# Replacements in an antibody Fv against a putative pre-16S rRNA nuclease

The target was a putative pre-16S rRNA nuclease from Aeriscardovia sp. Its binding site spanned a helix rich in acidic residues, a stretch of strand, and a largely hydrophobic helical surface nearer the C-terminus.

Target sequence: MKCMGVDLGKRRIGLALGESESLMAWPLRTVEAGGDPFFALDEVSEIAIEEGVGLVAVGLPLNMDGSFGPSARAALRWKEAFEKMVPCRVETADERLTTLSAHRELESMGMRANRHMRVVDQLSAVMILQSAMERERGRKSAGSGQ

Starting Fv sequence: VH: QVQLQESGPGLVKPSGTLSLTCAVSGGSIPSSFDWTWVRQPPGRGLEWIGEIDRRGIPNYNPSLKSRVTISVDQSKSQFSLKLTSVTAADTAVYYCLRNRGSRSAWGQGTLVTVSS VL: DIQLTQSPSSLSASVGDRVTITCRASQSIIIFLNWYQQKPGKAPKFLIFSAKFPSSGVPSRFSGGGSGTDFTLTISSLQPEDFATYYCQQTFSTYYTFGQGTKVEIK

Predicted starting complex, target first:
């Protein structure tokens, strides 16, 4: 099943594509949001439809203690609007550790993450999507133990 | 099925301005897109010129930035390329494309010759 | 300014040969590298994205590899229809660059 990962941001939205059976994910593109991710809702929806994805995973930026902050509530409002625009299943994915991992990956290569934010957003979307696809595979394995 | 077609003069005099239009047609016209120009001198490699996003914000090849303008007319589903102060080095096939990575739609290309 | 250098600039090979084309970036671009195929008189066709993922409809004889600064395109068994020029392209920076191209001629 083809899947899409979404790393929401006010300025930019990172997108990734993947294949749930192989657990492969790769960067797709960055969508400019201009300060409000709702301005990019149409474009992200068009991309999801064009790619024929069966699952979209939207990053959920919880506080480190697992509580909902303003960013997590904003992500849920965006996800709810997005669900009305696409024919596929849309889920949230906990991103408390994925953005930090994307920054570490760039820094381990000697790169300054703040100079490459378009790339960081896409790598974060890859990690969000990988986490969601691993959950989906674990869910199917538990169900198929029938 | 989005289709792209370049149009404009095939011959431009040195020091003049190269002006091309890319018309978008087919099916439902996308509400948002990144529009790109790429060129290829005869017998030579590809060169990315620049692109413009759905908000009208351009991003240009630094080597061409001082001479290039990309603009969008959303009411006509068209975008354009203007390249000023042309020389023989600007002779090339010019392609427009909608940038969607592996699903990008390319125009057929149009040859523009810079000659007296 | 990310420069891509392809090797070789041209080659001639027989049907059935294994062909390897390399692309070297002037700095790390992670996996943000694409490959294009261009036949004479036609627009470039997207072949490989993100270093190793084939585009839809690309024959299985085409494979991509590498990361960082060193990338390869391999044709495992060259076919007559693979006569073309191949370009790598980086999408790591905000403005894209192409390699100079590799022309593949069939003997």
């Amino acid at each position: 099943m083809k899947c899409m990962g979404v790393d929401l941001g006010k300025r930019r939205i990172g997108l990734a594509l993947g294949e749930s059976e192989s657990l492969m994910a790769w960067p797709l593109r960055t969508v400019e949001a201009g300060g409000d991710p709702f301005f990019a809702l149409d474009e992200v929806s068009e991309i999801a439809i064009e790619e024929g994805v069966g699952l979209v995973a939207v990053g959920l930026p919880l506080n480190m203690d697992g509580s909902f902050g303003p960013s997590a509530r904003a992500a849920l409002r965006w996800k709810e609007a997005f669900e009305k625009m696409v024919p596929c299943r849309v889920e949230t994915a906990d991103e408390r550790l994925t953005t930090l991992s994307a920054h570490r990956e760039l820094e381990s290569m000697g790169m300054r993450a703040n100079r490459h934010m378009r790339v960081v957003d896409q790598l974060s979307a890859v990690m969000i999507l990988q986490s969601a696809m691993e959950r989906e595979r674990g869910r199917k394995s538990a169900g198929s133990g029938q | 099925q989005v289709q792209l077609q370049e149009s404009g003069p095939g011959l431009v005099k040195p020091s003049g301005t190269l002006s091309l239009t890319c018309a978008v047609s087919g099916g439902s016209i996308p509400s948002s897109f990144d529009w790109t120009w790429v060129r290829q001198p005869p017998g030579r490699g590809l060169e990315w010129i620049g692109e413009i996003d759905r908000r009208g914000i351009p991003n240009y090849n630094p080597s061409l930035k001082s001479r290039v303008t990309i603009s969008v007319d959303q009411s006509k589903s068209q975008f354009s390329l203007k390249l000023t102060s042309v020389t023989a080095a600007d002779t090339a096939v010019y392609y427009c494309l909608r940038n969607r990575g592996s699903r990008s739609a390319w125009g057929q290309g149009t040859l523009v010759t810079v000659s007296s | 300014d990310i420069q891509l250098t392809q090797s070789p600039s041209s080659l001639s090979a027989s049907v059935g040969d294994r062909v390897t084309i390399t692309c070297r970036a002037s700095q790390s671009i992670i996996i943000f590298l694409n490959w294009y195929q261009q036949k004479p008189g036609k627009a470039p066709k997207f072949l490989i994205f993100s270093a190793k993922f084939p585009s839809s409809g690309v024959p299985s004889r085409f494979s991509g590899g590498g990361s960082g600064t060193d990338f390869t395109l391999t044709i495992s068994s060259l076919q007559p229809e693979d006569f073309a020029t191949y370009y790598c392209q980086q999408t790591f920076s905000t403005y894209y660059t192409f390699g100079q191209g590799t022309k593949v001629e069939i003997k």

Residues are numbered sequentially along each chain, without an antibody numbering scheme. All structures and binding outcomes here were computed rather than measured.

In the starting model, heavy-chain R54, R55, R98, R100 and R103 formed salt bridges with target glutamates, while heavy-chain D34 paired with target R29. Light-chain I30, I31, F32, F49, F53 and F92 covered hydrophobic target residues, including W26, P27, M109 and V119. This design served as the first running best.

## Variant 1: heavy-chain R54→Y, light-chain S28→N and T91→D

These replacements together made a poorer predicted binder, and the starting design was kept. Heavy-chain R54 had formed a salt bridge with target E43 and a hydrogen bond to the F39 backbone. Light-chain T91 had hydrogen-bonded through its backbone to target R118, while light-chain S28 lay at the fringe. The variant could not be placed reliably, so its contacts were unknown. Losing a positive charge beside the acidic helix was one plausible cost.

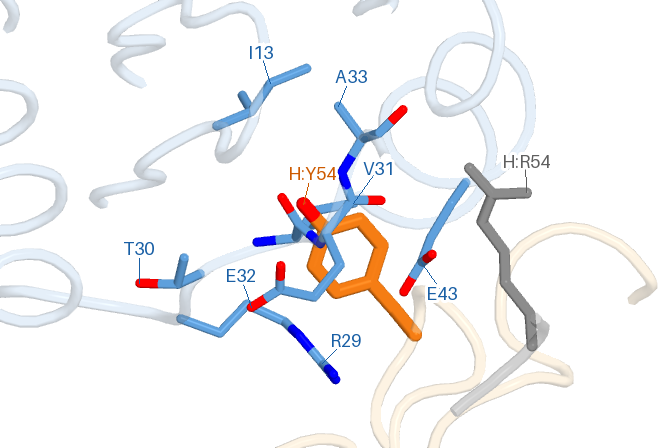
Heavy-chain R54→Y laid onto the earlier pose, with the old side chain gray, the new one orange and target residues, including R29, E32 and E43, blue. Throughout, dashed lines are the polar contacts of just the one model drawn; the text goes by what most predictions agree on, which may be fewer bonds.

## Variant 2: heavy-chain S32→R, light-chain F32→G and T91→I

The calculation disfavored this combination, and it was dropped. Heavy-chain S32 had hydrogen-bonded to target E46, and light-chain F32 had rested against target P27, V119 and L123. No dependable pose emerged, leaving the fate of light-chain T91's backbone bond unclear. Glycine cannot fill the space of an aromatic ring, which may have mattered, but that replacement was not tested alone.

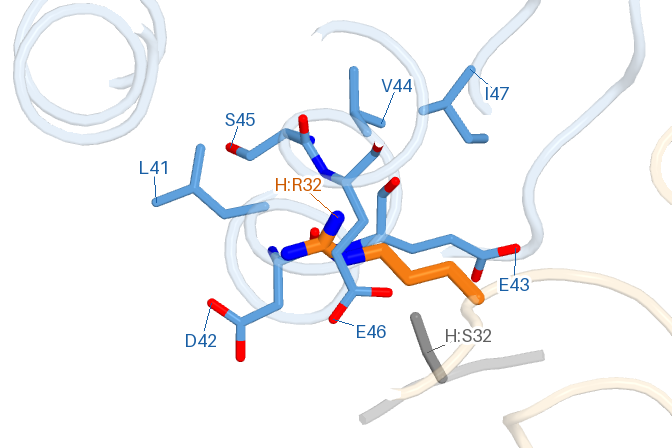
Heavy-chain S32→R superimposed on the earlier pose, with target residues L41 through I47.

## Variant 3: light-chain S28→G and S93→D

This pair was expected to enhance affinity, and the variant became the running best. Light-chain position 28 only grazed target M109 and M111 with either residue. Light-chain S93 had made a backbone hydrogen bond to target R118, whereas aspartate found no lasting partner. Elsewhere, light-chain F92 gained contact with target L106, and light-chain I30 lost target M111. A negative charge may have suited the target's nearby arginines, though the contacts gave no clear explanation.

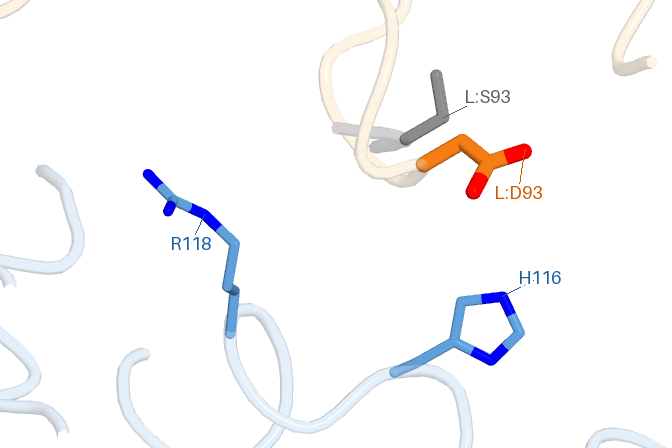
Light-chain S93→D beside target H116 and R118.

## Variant 4: heavy-chain D53→N and N99→D

The modelled interface improved, and both replacements were carried forward. Before and after, heavy-chain position 53 made only glancing contact with target E32, as did heavy-chain position 99 with target R29. Heavy-chain R55 gained a hydrogen bond to the target E32 backbone. Removing a negative charge near a glutamate and adding one near an arginine could each have helped, since charges interact without touching.

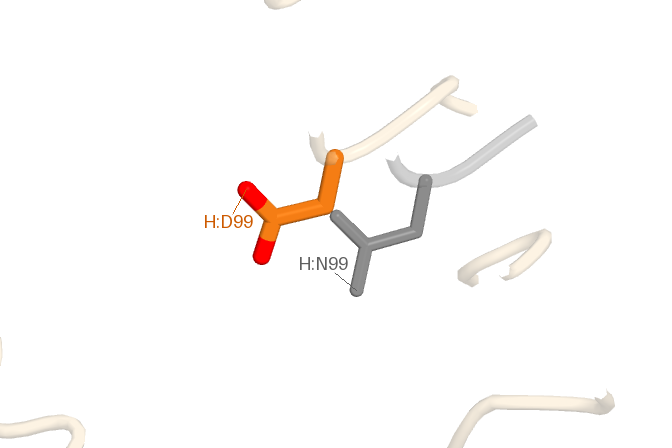
Heavy-chain N99→D, with no target residue close enough to be drawn.

## Variant 5: heavy-chain S102→N

This single replacement gave a better predicted binder and a new running best. Serine had made no consistent contact, but asparagine lay against target L28 and hydrogen-bonded to target E51. Its longer side chain apparently spanned a gap that serine could not, offering an amide donor to the carboxylate. With nothing else changed, the gain could be assigned to this replacement.

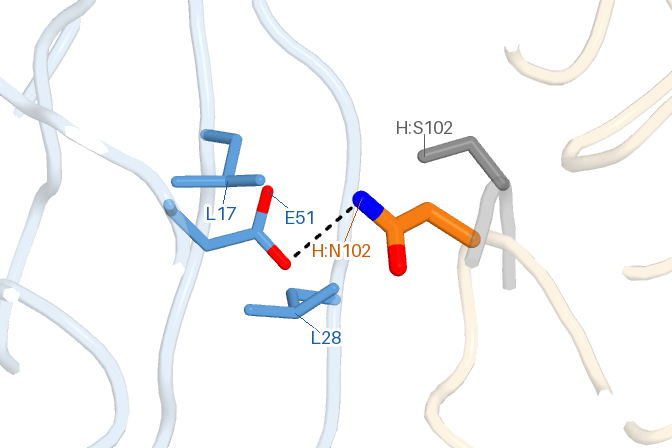
Heavy-chain S102→N with target L17, L28 and E51.

## Variant 6: heavy-chain S31→G and R103→K, light-chain G28→S

The set was favored by the calculation and became the running best. Heavy-chain K103 kept the salt bridge that arginine had made with target E51. Heavy-chain G31 gave up serine's hydrogen bond to target E46 and merely brushed E43, while the restored light-chain S28 settled against target M109. Heavy-chain R100 shifted its close packing from target E50 to R29, and heavy-chain R98 lost its salt bridge to E50. These mixed gains and losses pointed to no single cause.

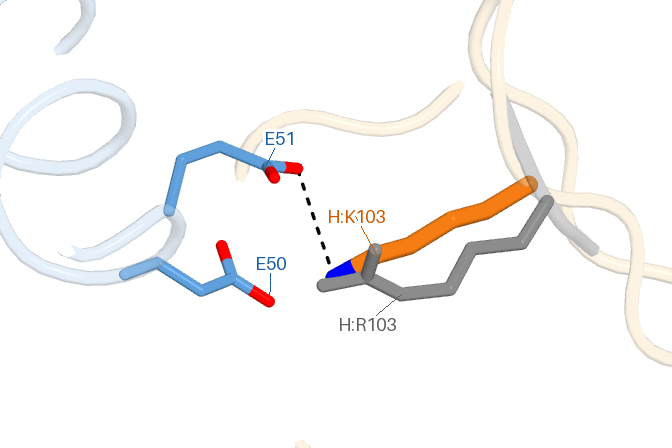
Heavy-chain R103→K beside target E50 and E51.

## Variant 7: heavy-chain R100→D and N102→V, light-chain F92→H

Together these were expected to reduce affinity greatly, so the running best stood. No trustworthy pose was obtained, but the old contacts suggested reasons. Heavy-chain R100 had formed salt bridges with target E50 and E51, which aspartate would tend to repel. Valine could not supply heavy-chain N102's side-chain hydrogen bond to E51. Histidine was also more polar than light-chain F92, which had nestled among target L106, M111, H116 and V119.

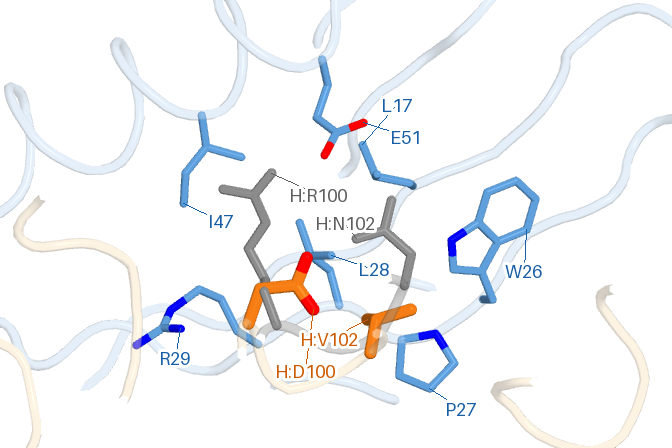
Heavy-chain R100→D and N102→V overlaid on the earlier pose, with target residues including L28, R29, I47 and E51.

## Variant 8: heavy-chain R55→N and R100→W

The modelled interface deteriorated, and neither replacement was kept. Heavy-chain R55 had lain against target E32, which asparagine scarcely reached. Heavy-chain W100 only skimmed target L28, R29, E50 and E51, without arginine's salt bridges. Heavy-chain D99 gained a backbone hydrogen bond to target R29, but heavy-chain R54 lost its pairing with target D42. Aromatic bulk seemed a poor substitute for charge here, although either replacement could have contributed.

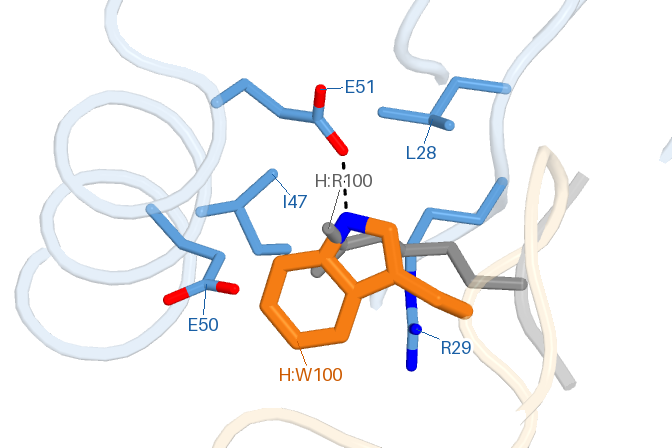
Heavy-chain R100→W with target L28, R29, I47, E50 and E51.

## Variant 9: light-chain F49→L and F92→L

The result was a much poorer predicted binder, which was set aside. Light-chain L49, a framework residue, still met target W26. Light-chain L92 retained target M111 and V119 but lost L106 and H116, although light-chain I30 picked up L106. Across the interface, heavy-chain R54 lost salt bridges to target D42 and E46. Since leucine is also hydrophobic, the result suggested that the size or flat shape of at least one ring mattered.

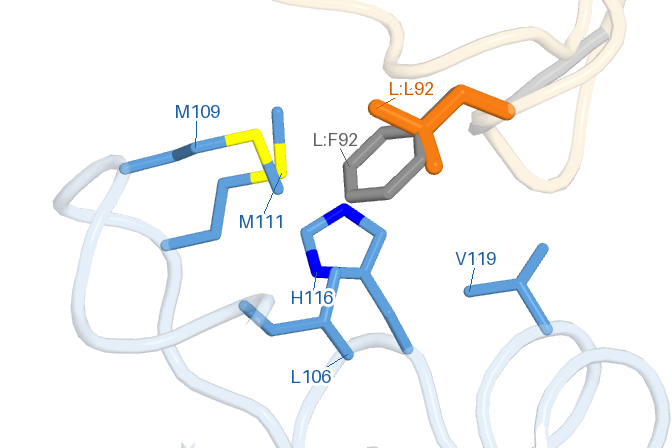
Light-chain F92→L among target L106, M109, M111, H116 and V119.

## Variant 10: heavy-chain R54→Q, light-chain S50→M

This variant was disfavored by the calculation and was not retained. In the running best, heavy-chain R54 formed salt bridges with target D42, E43 and E46. Glutamine touched and hydrogen-bonded to E43, but had no charge to offer the cluster. Light-chain M50 reached target P27, which serine had hardly touched, while light-chain S28 lost target M109. The missing salt bridges probably outweighed any benefit from methionine.

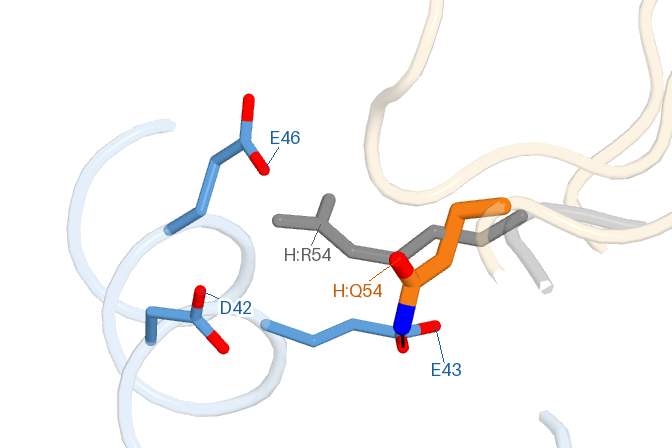
Heavy-chain R54→Q beside target D42, E43 and E46.

## Variant 11: light-chain F49→Y and S50→K

The modelled interface deteriorated sharply, leaving the running best unchanged. Light-chain Y49 stayed against target W26 and added a hydrogen bond to it. Light-chain K50, unlike the smaller serine, lay against target P27 and hydrogen-bonded to the L28 backbone. Further contacts appeared elsewhere, including a salt bridge from heavy-chain E51 to target R118.

These gains did not explain the outcome. One possibility was that stripping water from a hydroxyl or a charged amine beside a hydrophobic surface cost more than the new bonds repaid.

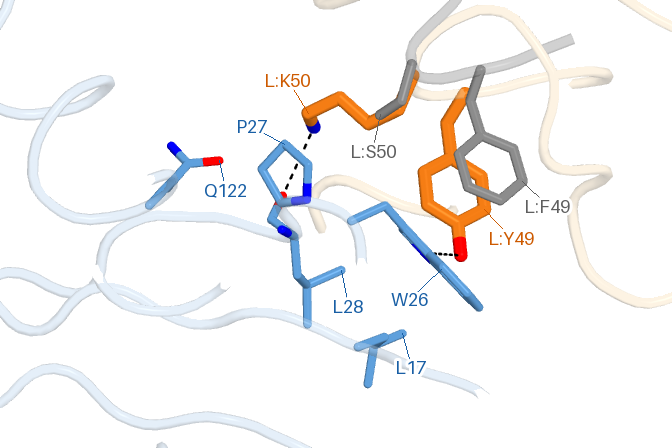
Light-chain F49→Y and S50→K with target L17, W26, P27, L28 and Q122.

## Variant 12: heavy-chain R54→Y, light-chain S50→W

The calculation strongly disfavored this pair, and it was discarded. Heavy-chain Y54 made no sustained contact where arginine had engaged target D42, E43 and E46. Light-chain W50 spread over target W26, P27 and L28, but light-chain S28, F32 and F49 lost target M109, L123 and W26, respectively. The large indole may have displaced its neighbors, compounding the loss of charge on the heavy chain.

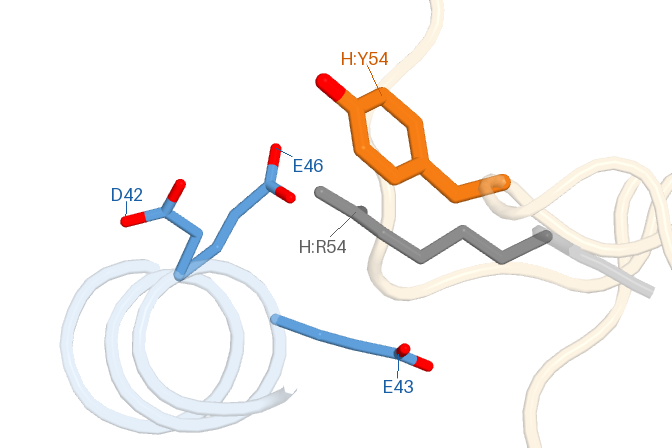
Heavy-chain R54→Y with target D42, E43 and E46.

## Variant 13: heavy-chain R55→G

On its own, this replacement was expected to reduce affinity, so arginine stayed. Glycine lost the contact with target E32. Neighboring heavy-chain R54 also lost its salt bridge to target E43, and heavy-chain S32 exchanged contact with target I47 for a hydrogen bond to E43. A new pairing of heavy-chain E51 with target R118 evidently did not compensate. Beyond its own contact, arginine may have steadied a loop that glycine made more flexible.

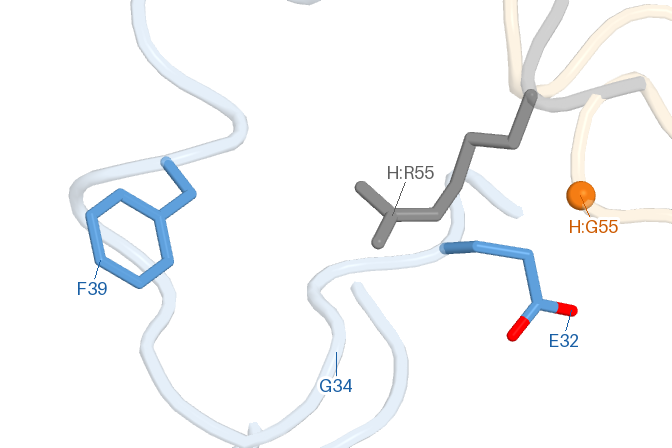
Heavy-chain R55→G near target E32, G34 and F39.

## Variant 14: heavy-chain S32→R and N102→R

The added arginines made a far poorer predicted binder and were not carried forward. Heavy-chain R32 formed a salt bridge with target E46, replacing serine's backbone hydrogen bond to R29 and contact with I47. Heavy-chain R102 paired with target E51 but lost L28, and heavy-chain R100 lost its own bridge to E51. Heavy-chain R102 and K103 now sat near target K2, and heavy-chain R100 near the charge of target R29. Repulsion among these positive groups plausibly outweighed the new salt bridges.

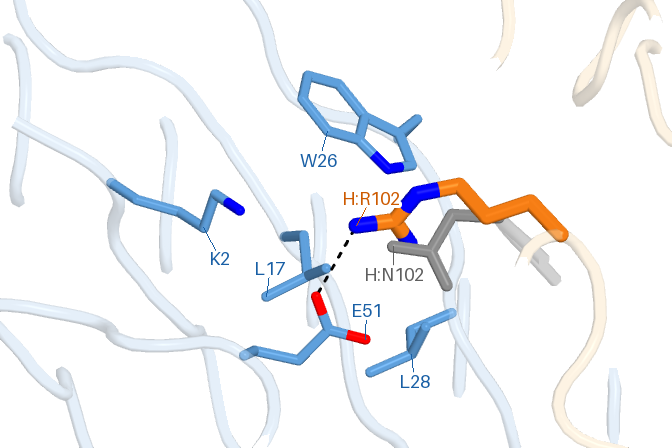
Heavy-chain N102→R with target K2, L17, W26, L28 and E51.

## The final design and the target's preferences

The best design overall was variant 6, a far better predicted binder than the start, with a confidently modelled interface. It carried heavy-chain S31→G, D53→N, N99→D, S102→N and R103→K, plus light-chain S93→D, whose aspartate paired with target R115 in the final model. Light-chain position 28 had returned to serine.

Final Fv sequence: VH: QVQLQESGPGLVKPSGTLSLTCAVSGGSIPGSFDWTWVRQPPGRGLEWIGEINRRGIPNYNPSLKSRVTISVDQSKSQFSLKLTSVTAADTAVYYCLRDRGNKSAWGQGTLVTVSS VL: DIQLTQSPSSLSASVGDRVTITCRASQSIIIFLNWYQQKPGKAPKFLIFSAKFPSSGVPSRFSGGGSGTDFTLTISSLQPEDFATYYCQQTFDTYYTFGQGTKVEIK

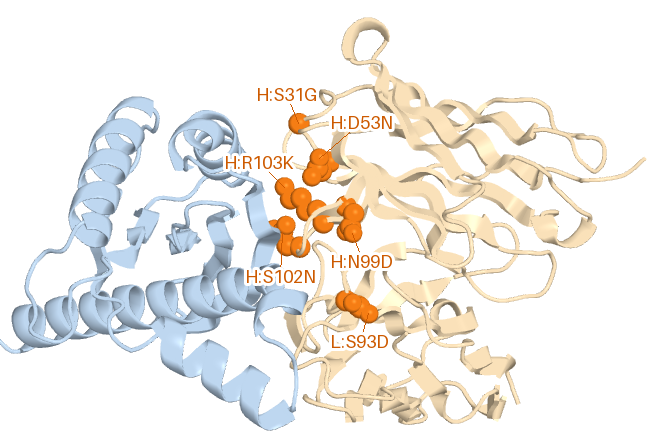
The whole final complex, with the target pale blue, the binder pale orange and side chains that differ from the start shown as orange spheres.

Against the acidic surface, the predictions favored well-placed positive charges: heavy-chain R54 facing target D42, E43 and E46, heavy-chain R100 facing E50 and E51, and heavy-chain K103 facing E51. Single replacements gave the clearest evidence, supporting heavy-chain R55 over glycine beside target E32 and heavy-chain N102 over serine beside target L28 and E51. Acidic heavy-chain D34 and light-chain D93 complemented target R29 and R115.

Against the hydrophobic surface, the predictions favored keeping light-chain phenylalanines: F32 on target P27, V119 and L123, F49 alongside the untested F53 on target W26, and F92 among target L106, M111, H116 and V119. Although this evidence came from combined replacements, it argued against shrinking the tested rings, making them more polar, or enlarging light-chain S50. On the heavy chain, the predictions favored avoiding both the loss of R54, R55 or R100 and the crowding of extra arginines near target K2 and R29.